The surface this nanobody covers combines a helical stretch bearing charged and nonpolar side chains, strands with aromatic residues, and several loops. It belongs to an Activator of Hsp90 ATPase homologue 1/2-like C-terminal domain-containing protein from the Bacteroidota/Chlorobiota group.

Target sequence: MSKTIIQDVLFKNTTPRELYDIYTDGKKHSIATGAPAEISPTEGSSYSAHSGYITGKNLQLIPDRLIVQSWRAQSWDAGDIDSTFIIYLEPIGSDVMLHAVHANVPDNAYDDIDAGWKKMYWEPFRLYLAGTPITKASM

Starting nanobody: QLQLVESGGGLVQAGGSMRLSCAASRNIDFAPTGWHRQAPGKQRELVAKILLLRTDYADSVKGRFTISRDNTKNTVYLQMNSLKVEDTAVYYCAAYLASSDEIYWGQGTQVTVSS

The predicted pose of the binder on its target:
Amino acid sequence: MSKTIIQDVLFKNTTPRELYDIYTDGKKHSIATGAPAEISPTEGSSYSAHSGYITGKNLQLIPDRLIVQSWRAQSWDAGDIDSTFIIYLEPIGSDVMLHAVHANVPDNAYDDIDAGWKKMYWEPFRLYLAGTPITKASM
Amino acid sequence: QLQLVESGGGLVQAGGSMRLSCAASRNIDFAPTGWHRQAPGKQRELVAKILLLRTDYADSVKGRFTISRDNTKNTVYLQMNSLKVEDTAVYYCAAYLASSDEIYWGQGTQVTVSS
Repeated sequence: MSKTIIQDVLFKNTTPRELYDIYTDGKKHSIATGAPAEISPTEGSSYSAHSGYITGKNLQLIPDRLIVQSWRAQSWDAGDIDSTFIIYLEPIGSDVMLHAVHANVPDNAYDDIDAGWKKMYWEPFRLYLAGTPITKASM
Repeated sequence: QLQLVESGGGLVQAGGSMRLSCAASRNIDFAPTGWHRQAPGKQRELVAKILLLRTDYADSVKGRFTISRDNTKNTVYLQMNSLKVEDTAVYYCAAYLASSDEIYWGQGTQVTVSS
């Protein structure tokens, strides 16, 4: 069984370009999340995050607006269909609403991945935008 | 909502090896997990931690200890090689669940290194 994660996340005083770049540039992604990522903003390209624990392909990319990726964790069964992760960036004045949809998430991973987007991505992204990125996982 | 059970401790001679296991009551694939230890009269200290594929070690154990995880068994391991008398302690497993924003601890397993 699988579920869909839906999150609407407000980022104050930023632009769609800044958020798009943090997610799609491997160096920025690595700094913001505190974990190695290899990503380039090229449709059809493969990417990895968290030292290769997360892998997939960039399925559709519209600069500063839309990111669509296949998304798989290393622990998932090789026969499982990849999940699909989508970010849509909506400018709201001087702010951005990040709309995230993560479809086909295994039931036994739903709570962990849902909380993980907030704790491991959106919170660290806010620190990165403020010029105080995480230096390492403090856990 | 998460129970952790350590095993594998005991008595070992200096220079020896030992592997600790931490069995979790549920999936911990995405949970930061680590080993801490507390020697008599000392404060509990971090030994090793693992998050996804990232590992970190205390300087005192780097190169001798290896943390690893088997997701099919919901189990985290600490392989301890080249053991020293100063490694004698109660070893605790800990894991953080982002969904509850809480750290869960096992009850600990004693490791005693004799000279």

All structures and binding outcomes here are computational estimates, and none has been measured. Residues are numbered sequentially along each chain, without an antibody numbering scheme. Each candidate makes one or two swaps in the template, meaning the best design so far, and is compared with it.

What happens with Asp29Gly, in the binder's CDR1 loop? The swap is expected to hurt badly. Asp29 hydrogen bonds to target Ser75, rests against it, and makes a backbone hydrogen bond to target Tyr53. Glycine has no side chain and makes loops more flexible, either of which could matter, but this candidate has no reliable modelled pose to inspect.

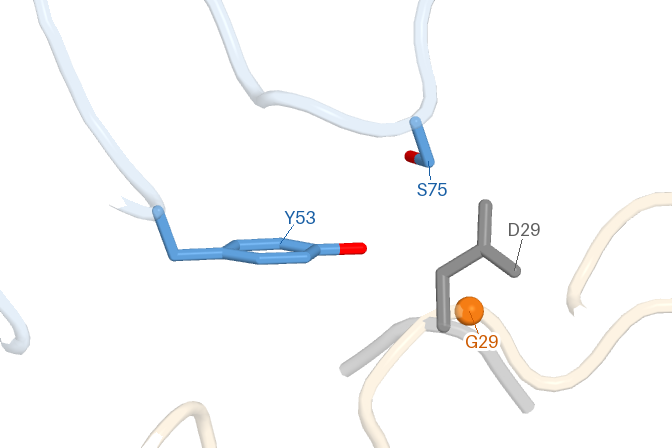
Asp29Gly overlaid on the template's pose near target Tyr53 and Ser75, with old side chains gray, new ones orange and target residues blue in the close-ups. Here and below, any dashes link polar atoms that lie close in one sampled model; some don't hold up in repeat predictions, and the text doesn't count them.

How does Arg26Gln, also in CDR1, fare? It is predicted to be very harmful. Arg26 forms a salt bridge with Asp112 on a target helix. Glutamine is polar but neutral, so the missing charge is a likely cause, although the new complex cannot be modelled with confidence.

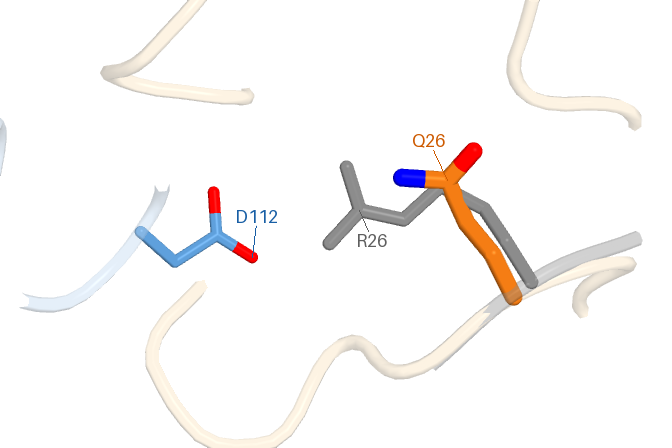
Arg26Gln beside target Asp112.

What if CDR1 takes two aromatic rings, through Arg26Phe and Asp29Phe? Together they are expected to hurt greatly. Phenylalanine can reproduce neither the salt bridge to target Asp112 nor the side-chain hydrogen bond to target Ser75. No dependable pose emerges, and the harm cannot be divided between the swaps.

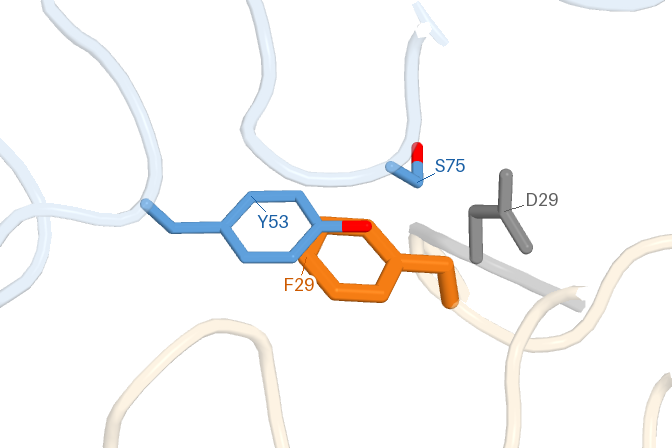
Asp29Phe overlaid on the template's pose near target Tyr53 and Ser75.

What follows from Phe30Lys in CDR1 with Tyr96Glu in CDR3? The prediction is that the pair is very harmful. Phe30 lies against target Tyr53, Ala73, Asp112 and Ile113, while Tyr96 only grazes target Lys119 and Met139. Putting a charge in the largely nonpolar site of Phe30 could be costly, but the pose is uncertain and neither swap is tested alone.

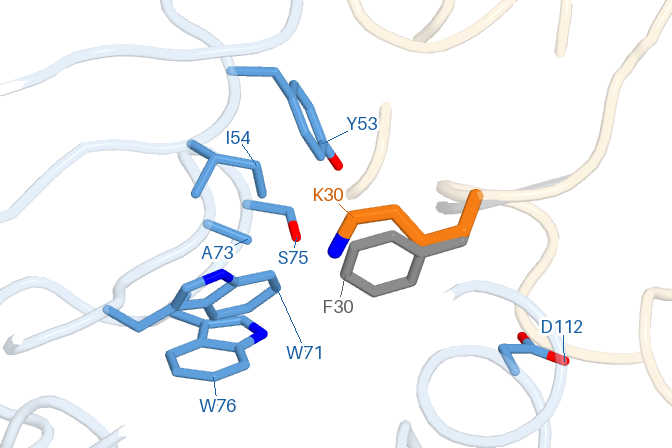
Phe30Lys overlaid on the template's pose among target residues including Tyr53, Trp71, Ala73 and Trp76.

How do Leu53Arg in CDR2 and Asp101Tyr in CDR3 perform together? They are expected to hurt severely, so the starting design remains the template. Binder Leu53 sits against target Ser51, Gly52, Tyr53 and Gln74, and Asp101 pairs with target Lys119. Arginine may crowd the first site, and tyrosine cannot keep the salt bridge, though there is no trustworthy pose to show either effect.

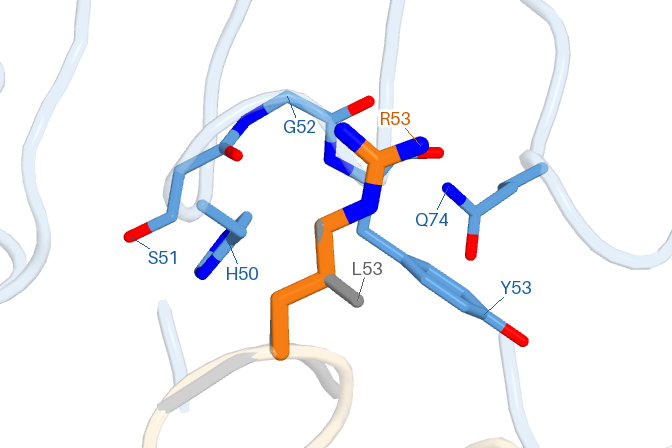
Leu53Arg overlaid on the template's pose near target His50, Ser51, Gly52, Tyr53 and Gln74.

What does Ala98Phe do in CDR3? It is predicted to be helpful, and this candidate becomes the template. Alanine touches target Ala115 and Lys119, whereas phenylalanine also reaches Gly116 and Met120. Covering more of this helix with a nonpolar ring appears to outweigh the accompanying loss of the salt bridge between binder Asp101 and target Lys119.

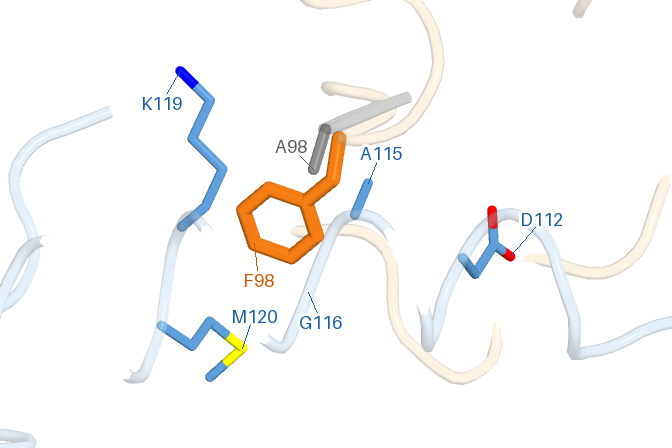
Ala98Phe beside target Ala115, Gly116, Lys119 and Met120.

What comes of combining Thr33Val in CDR1 with Tyr96Glu? The combination is expected to help, and both swaps carry forward. Thr33 has no steady contact, while valine brushes target Met139. Position 96 shifts its faint contact from target Lys119 to Ser138 and Met139. The benefit may be indirect, since binder Leu52 gains contact with target Met120 and Asp101 recovers its salt bridge. Neither swap can be credited alone.

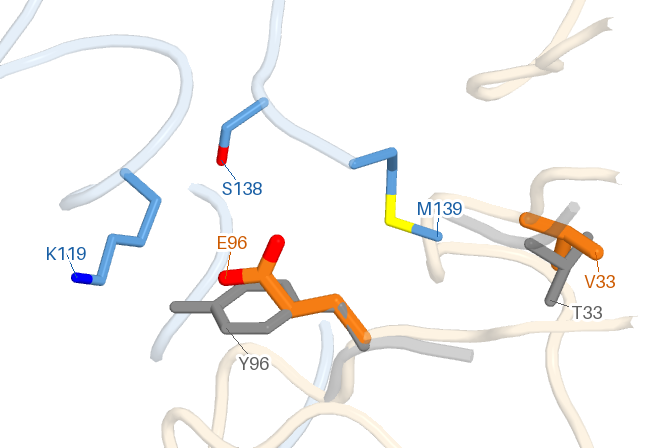
Tyr96Glu and Thr33Val near target Lys119, Ser138 and Met139.

How does Ala95Ile in CDR3 compare? It is predicted to be harmless but no improvement, so the template keeps alanine. Ala95 only skims target Met139, and isoleucine makes no lasting contact, although binder Lys49 gains packing against that methionine. Position 95 seems to contribute little directly.

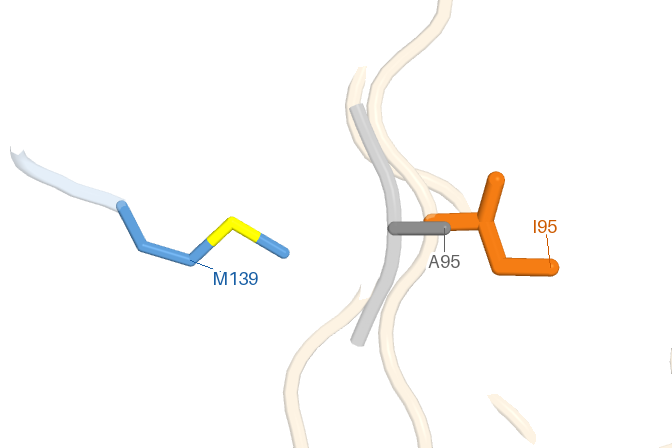
Ala95Ile near target Met139.

What is the effect of Glu96Ser in CDR3? This swap is expected to hurt a great deal. Glutamate lightly touches target Ser138 and Met139, and serine has no steady contact. Elsewhere, binder Asp29 loses its backbone hydrogen bond to target Tyr53 and its packing on Ser75, while Phe98 gains contact with target Gly116. The contacts at position 96 itself do not explain so large a drop.

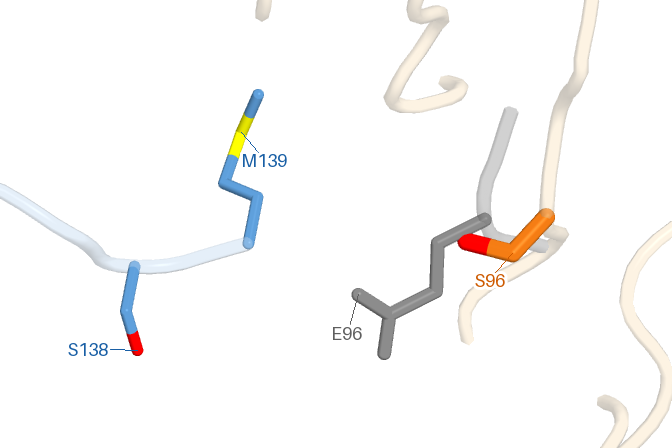
Glu96Ser near target Ser138 and Met139.

What happens when Arg54Asp reverses a charge in CDR2? The reversal is predicted to be very helpful and enters the template. Arginine touches target Gly34 and hydrogen bonds to its backbone. Aspartate instead nestles against target Ala35 and His50 and hydrogen bonds to Ser51. A short hydrogen bond acceptor seems to suit these loops better, even though binder Asp29 and Pro32 lose packing on target Ser75 and Met139, respectively.

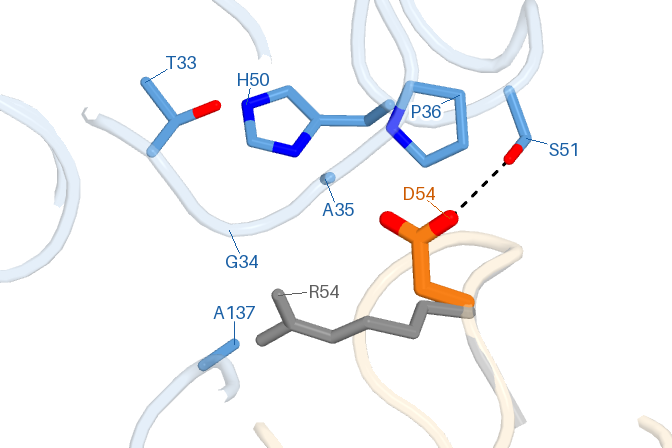
Arg54Asp among target residues including Gly34, Ala35, His50 and Ser51.

How do Val33Ile in CDR1 and Leu52Ile in CDR2 turn out? They are expected to hurt sharply. Position 33 still grazes target Met139, and position 52 still meets target His50, Tyr53 and Met120. However, binder Phe30 loses target Ala73, and Asp29 trades its backbone hydrogen bond to target Tyr53 for another hydrogen bond to that residue. The altered shapes may nudge CDR1, but the contacts offer only a partial explanation.

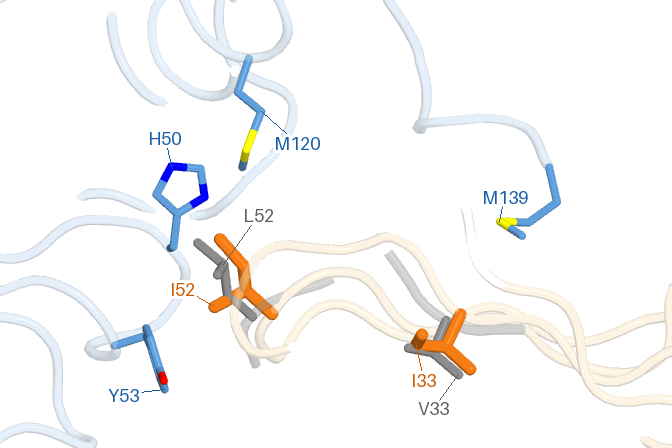
Leu52Ile and Val33Ile with target His50, Tyr53, Met120 and Met139.

What about Val33Leu in CDR1 with Phe98Asn in CDR3? This candidate's swaps are predicted to be very harmful. Leucine, like valine, just reaches target Met139. Asparagine hydrogen bonds with target Asp112 and Lys119 through backbone atoms, but gives up the ring's packing on Lys119 and Met120. Binder Glu96 and Ser100 gain polar contacts with target Lys119, while Ser99 loses target Asp111. Extra polar bonds may be poor compensation for nonpolar coverage, though Leu33 could share the blame.

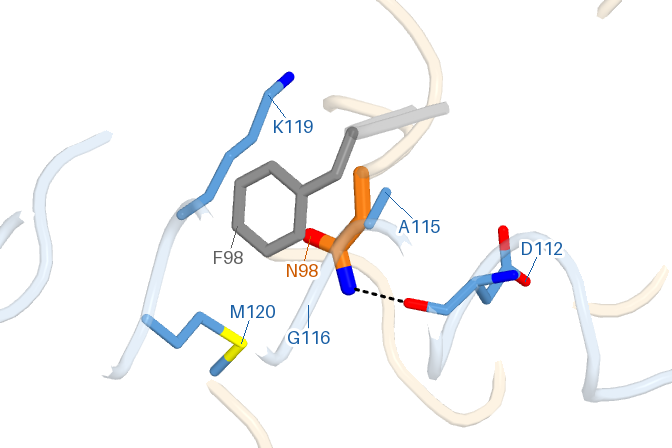
Phe98Asn beside target Asp112, Ala115, Gly116, Lys119 and Met120.

Where do Lys49Leu and Leu51Phe leave CDR2? They are predicted to be harmless, with no clear gain, and are not kept. Leu49 retains contact with target Met139 and replaces lysine's hydrogen bond to the Ala137 backbone with packing. Phe51 keeps target Met120 and exchanges Ala137 for His50. With contacts both gained and lost elsewhere, the changes appear to cancel.

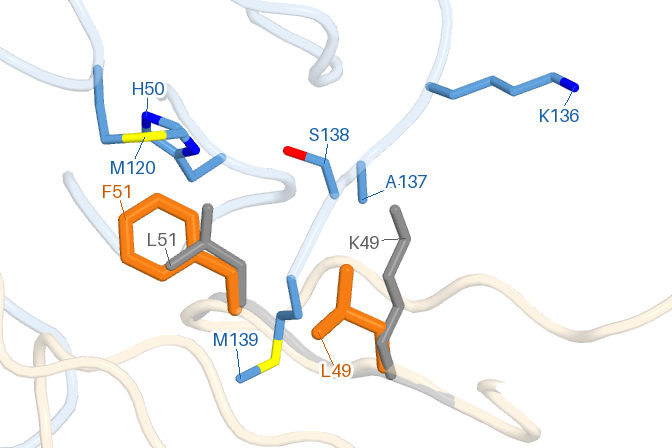
Lys49Leu and Leu51Phe near target His50, Met120, Ala137 and Met139.

What does Asp29Val do in CDR1? It is expected to hurt. Valine leans on target Tyr53 but lacks aspartate's hydrogen bonds to Tyr53 and Ser75, and binder Phe30, Leu52 and Asp54 also lose some packing. Taken with the glycine result, this suggests that the polar bonds of Asp29 help seat the loop.

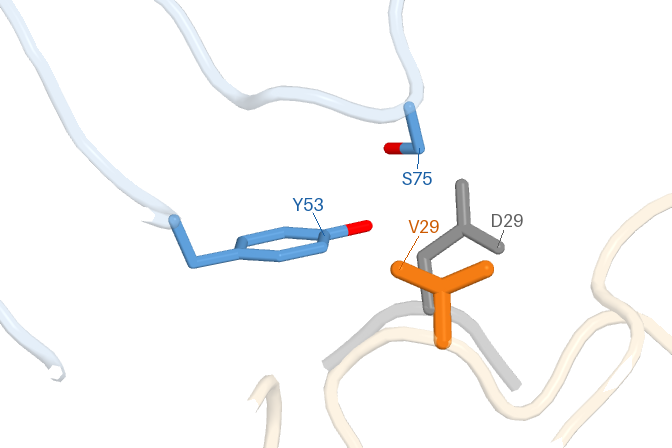
Asp29Val beside target Tyr53 and Ser75.

How does the template respond to Leu51Arg in CDR2 and Asp101Glu in CDR3? The pair is predicted to be highly harmful. Leu51 rests on target Met120 and Ala137, a nonpolar setting that may not accept arginine. Glutamate keeps the charge that Asp101 offers target Lys119 but has a longer reach. Without a credible pose or separate swaps, the cause stays open.

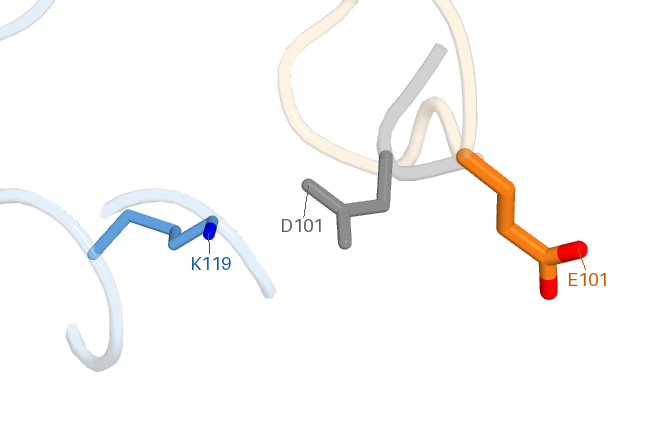
Asp101Glu overlaid on the template's pose beside target Lys119.

What results from Ala31Val in CDR1 with Leu53Asn in CDR2? The two are expected to help, and both join the template. Valine brushes target Asp112, where alanine has no steady contact. Asparagine preserves leucine's packing on target Ser51 and Tyr53 and adds hydrogen bonds to the Ser51 backbone and Gln74. Binder Phe30 exchanges target Asp112 for Trp76 and Ala109, while Asp54 loses its contacts with target Ala35 and Ser51. An amide plausibly suits this polar edge, but its share of the gain is not isolated.

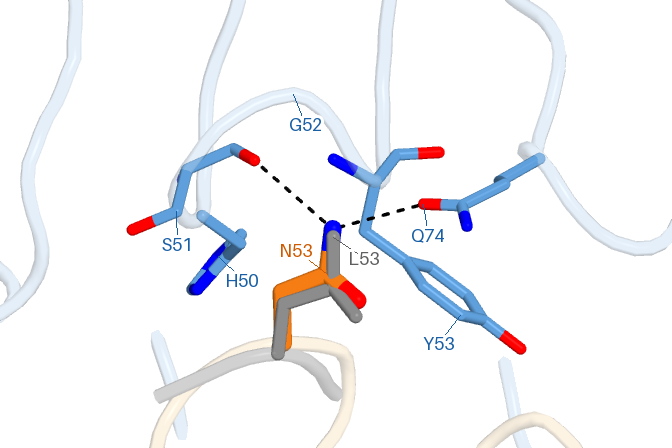
Leu53Asn with target His50, Ser51, Gly52, Tyr53 and Gln74.

How does Lys49Ile fare in CDR2? The prediction is a harmless swap with no advantage, so lysine stays. Both side chains lie against target Met139, and isoleucine adds Ala137. As with the earlier leucine, an aliphatic surface seems sufficient here.

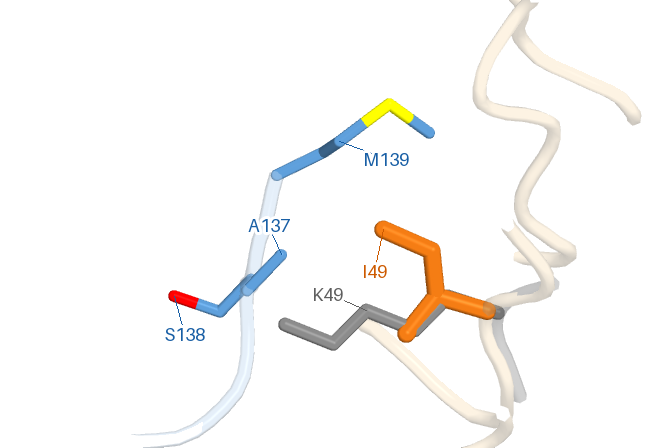
Lys49Ile near target Ala137, Ser138 and Met139.

What does Ser99His bring to CDR3? It is expected neither to help nor to hurt, and the template is unchanged. Serine grazes target Asp111 and Ala115, while histidine settles against Asp111. Binder Phe30 meanwhile loses target Trp76, which may offset that gain.

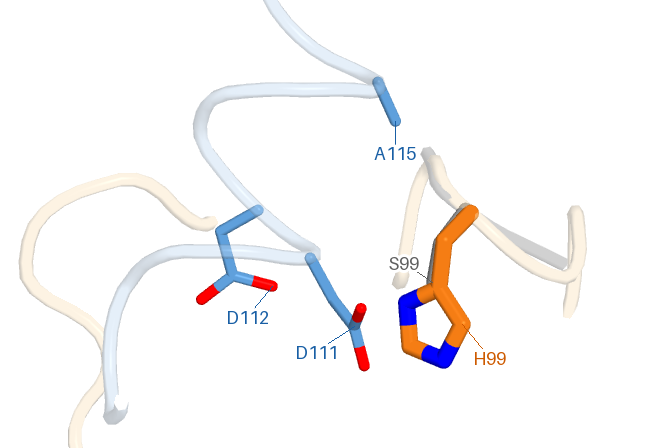
Ser99His near target Asp111, Asp112 and Ala115.

The best design overall carries Ala31Val, Thr33Val, Leu53Asn, Arg54Asp, Tyr96Glu and Ala98Phe. It is predicted to bind far better than the starting nanobody, and its interface is modelled with confidence.

Final sequence: QLQLVESGGGLVQAGGSMRLSCAASRNIDFVPVGWHRQAPGKQRELVAKILLNDTDYADSVKGRFTISRDNTKNTVYLQMNSLKVEDTAVYYCAAELFSSDEIYWGQGTQVTVSS

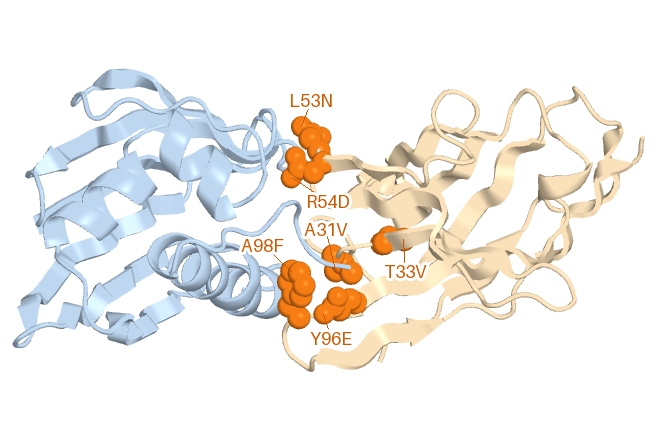
The whole final complex, with the target pale blue, the binder pale orange and side chains that differ from the start as orange spheres.

Against this target, the predictions favor a CDR1 with a positive Arg26 for target Asp112, a hydrogen-bonding Asp29 for target Tyr53 and Ser75, and an aromatic Phe30 in the patch around target Tyr53, Trp71 and Ile113. In CDR2, they favor nonpolar side chains at 51 and 52 against target Met120, followed by short polar ones, Asn53 and Asp54, facing target His50, Ser51 and Gln74. In CDR3, they favor Phe98 across the target helix, Asp101 near target Lys119, and glutamate over serine at 96 despite its faint contacts. Binder positions 49, 95 and 99 tolerate the swaps tried.

The predictions argue against removing the charge at binder position 26, giving up the hydrogen bonds at 29, or returning to arginine at 54. With less certainty, because these swaps come in pairs, they also disfavor positive charges at 30, 51 and 53, a small polar residue at 98, and even the conservative combination of isoleucines at 33 and 52.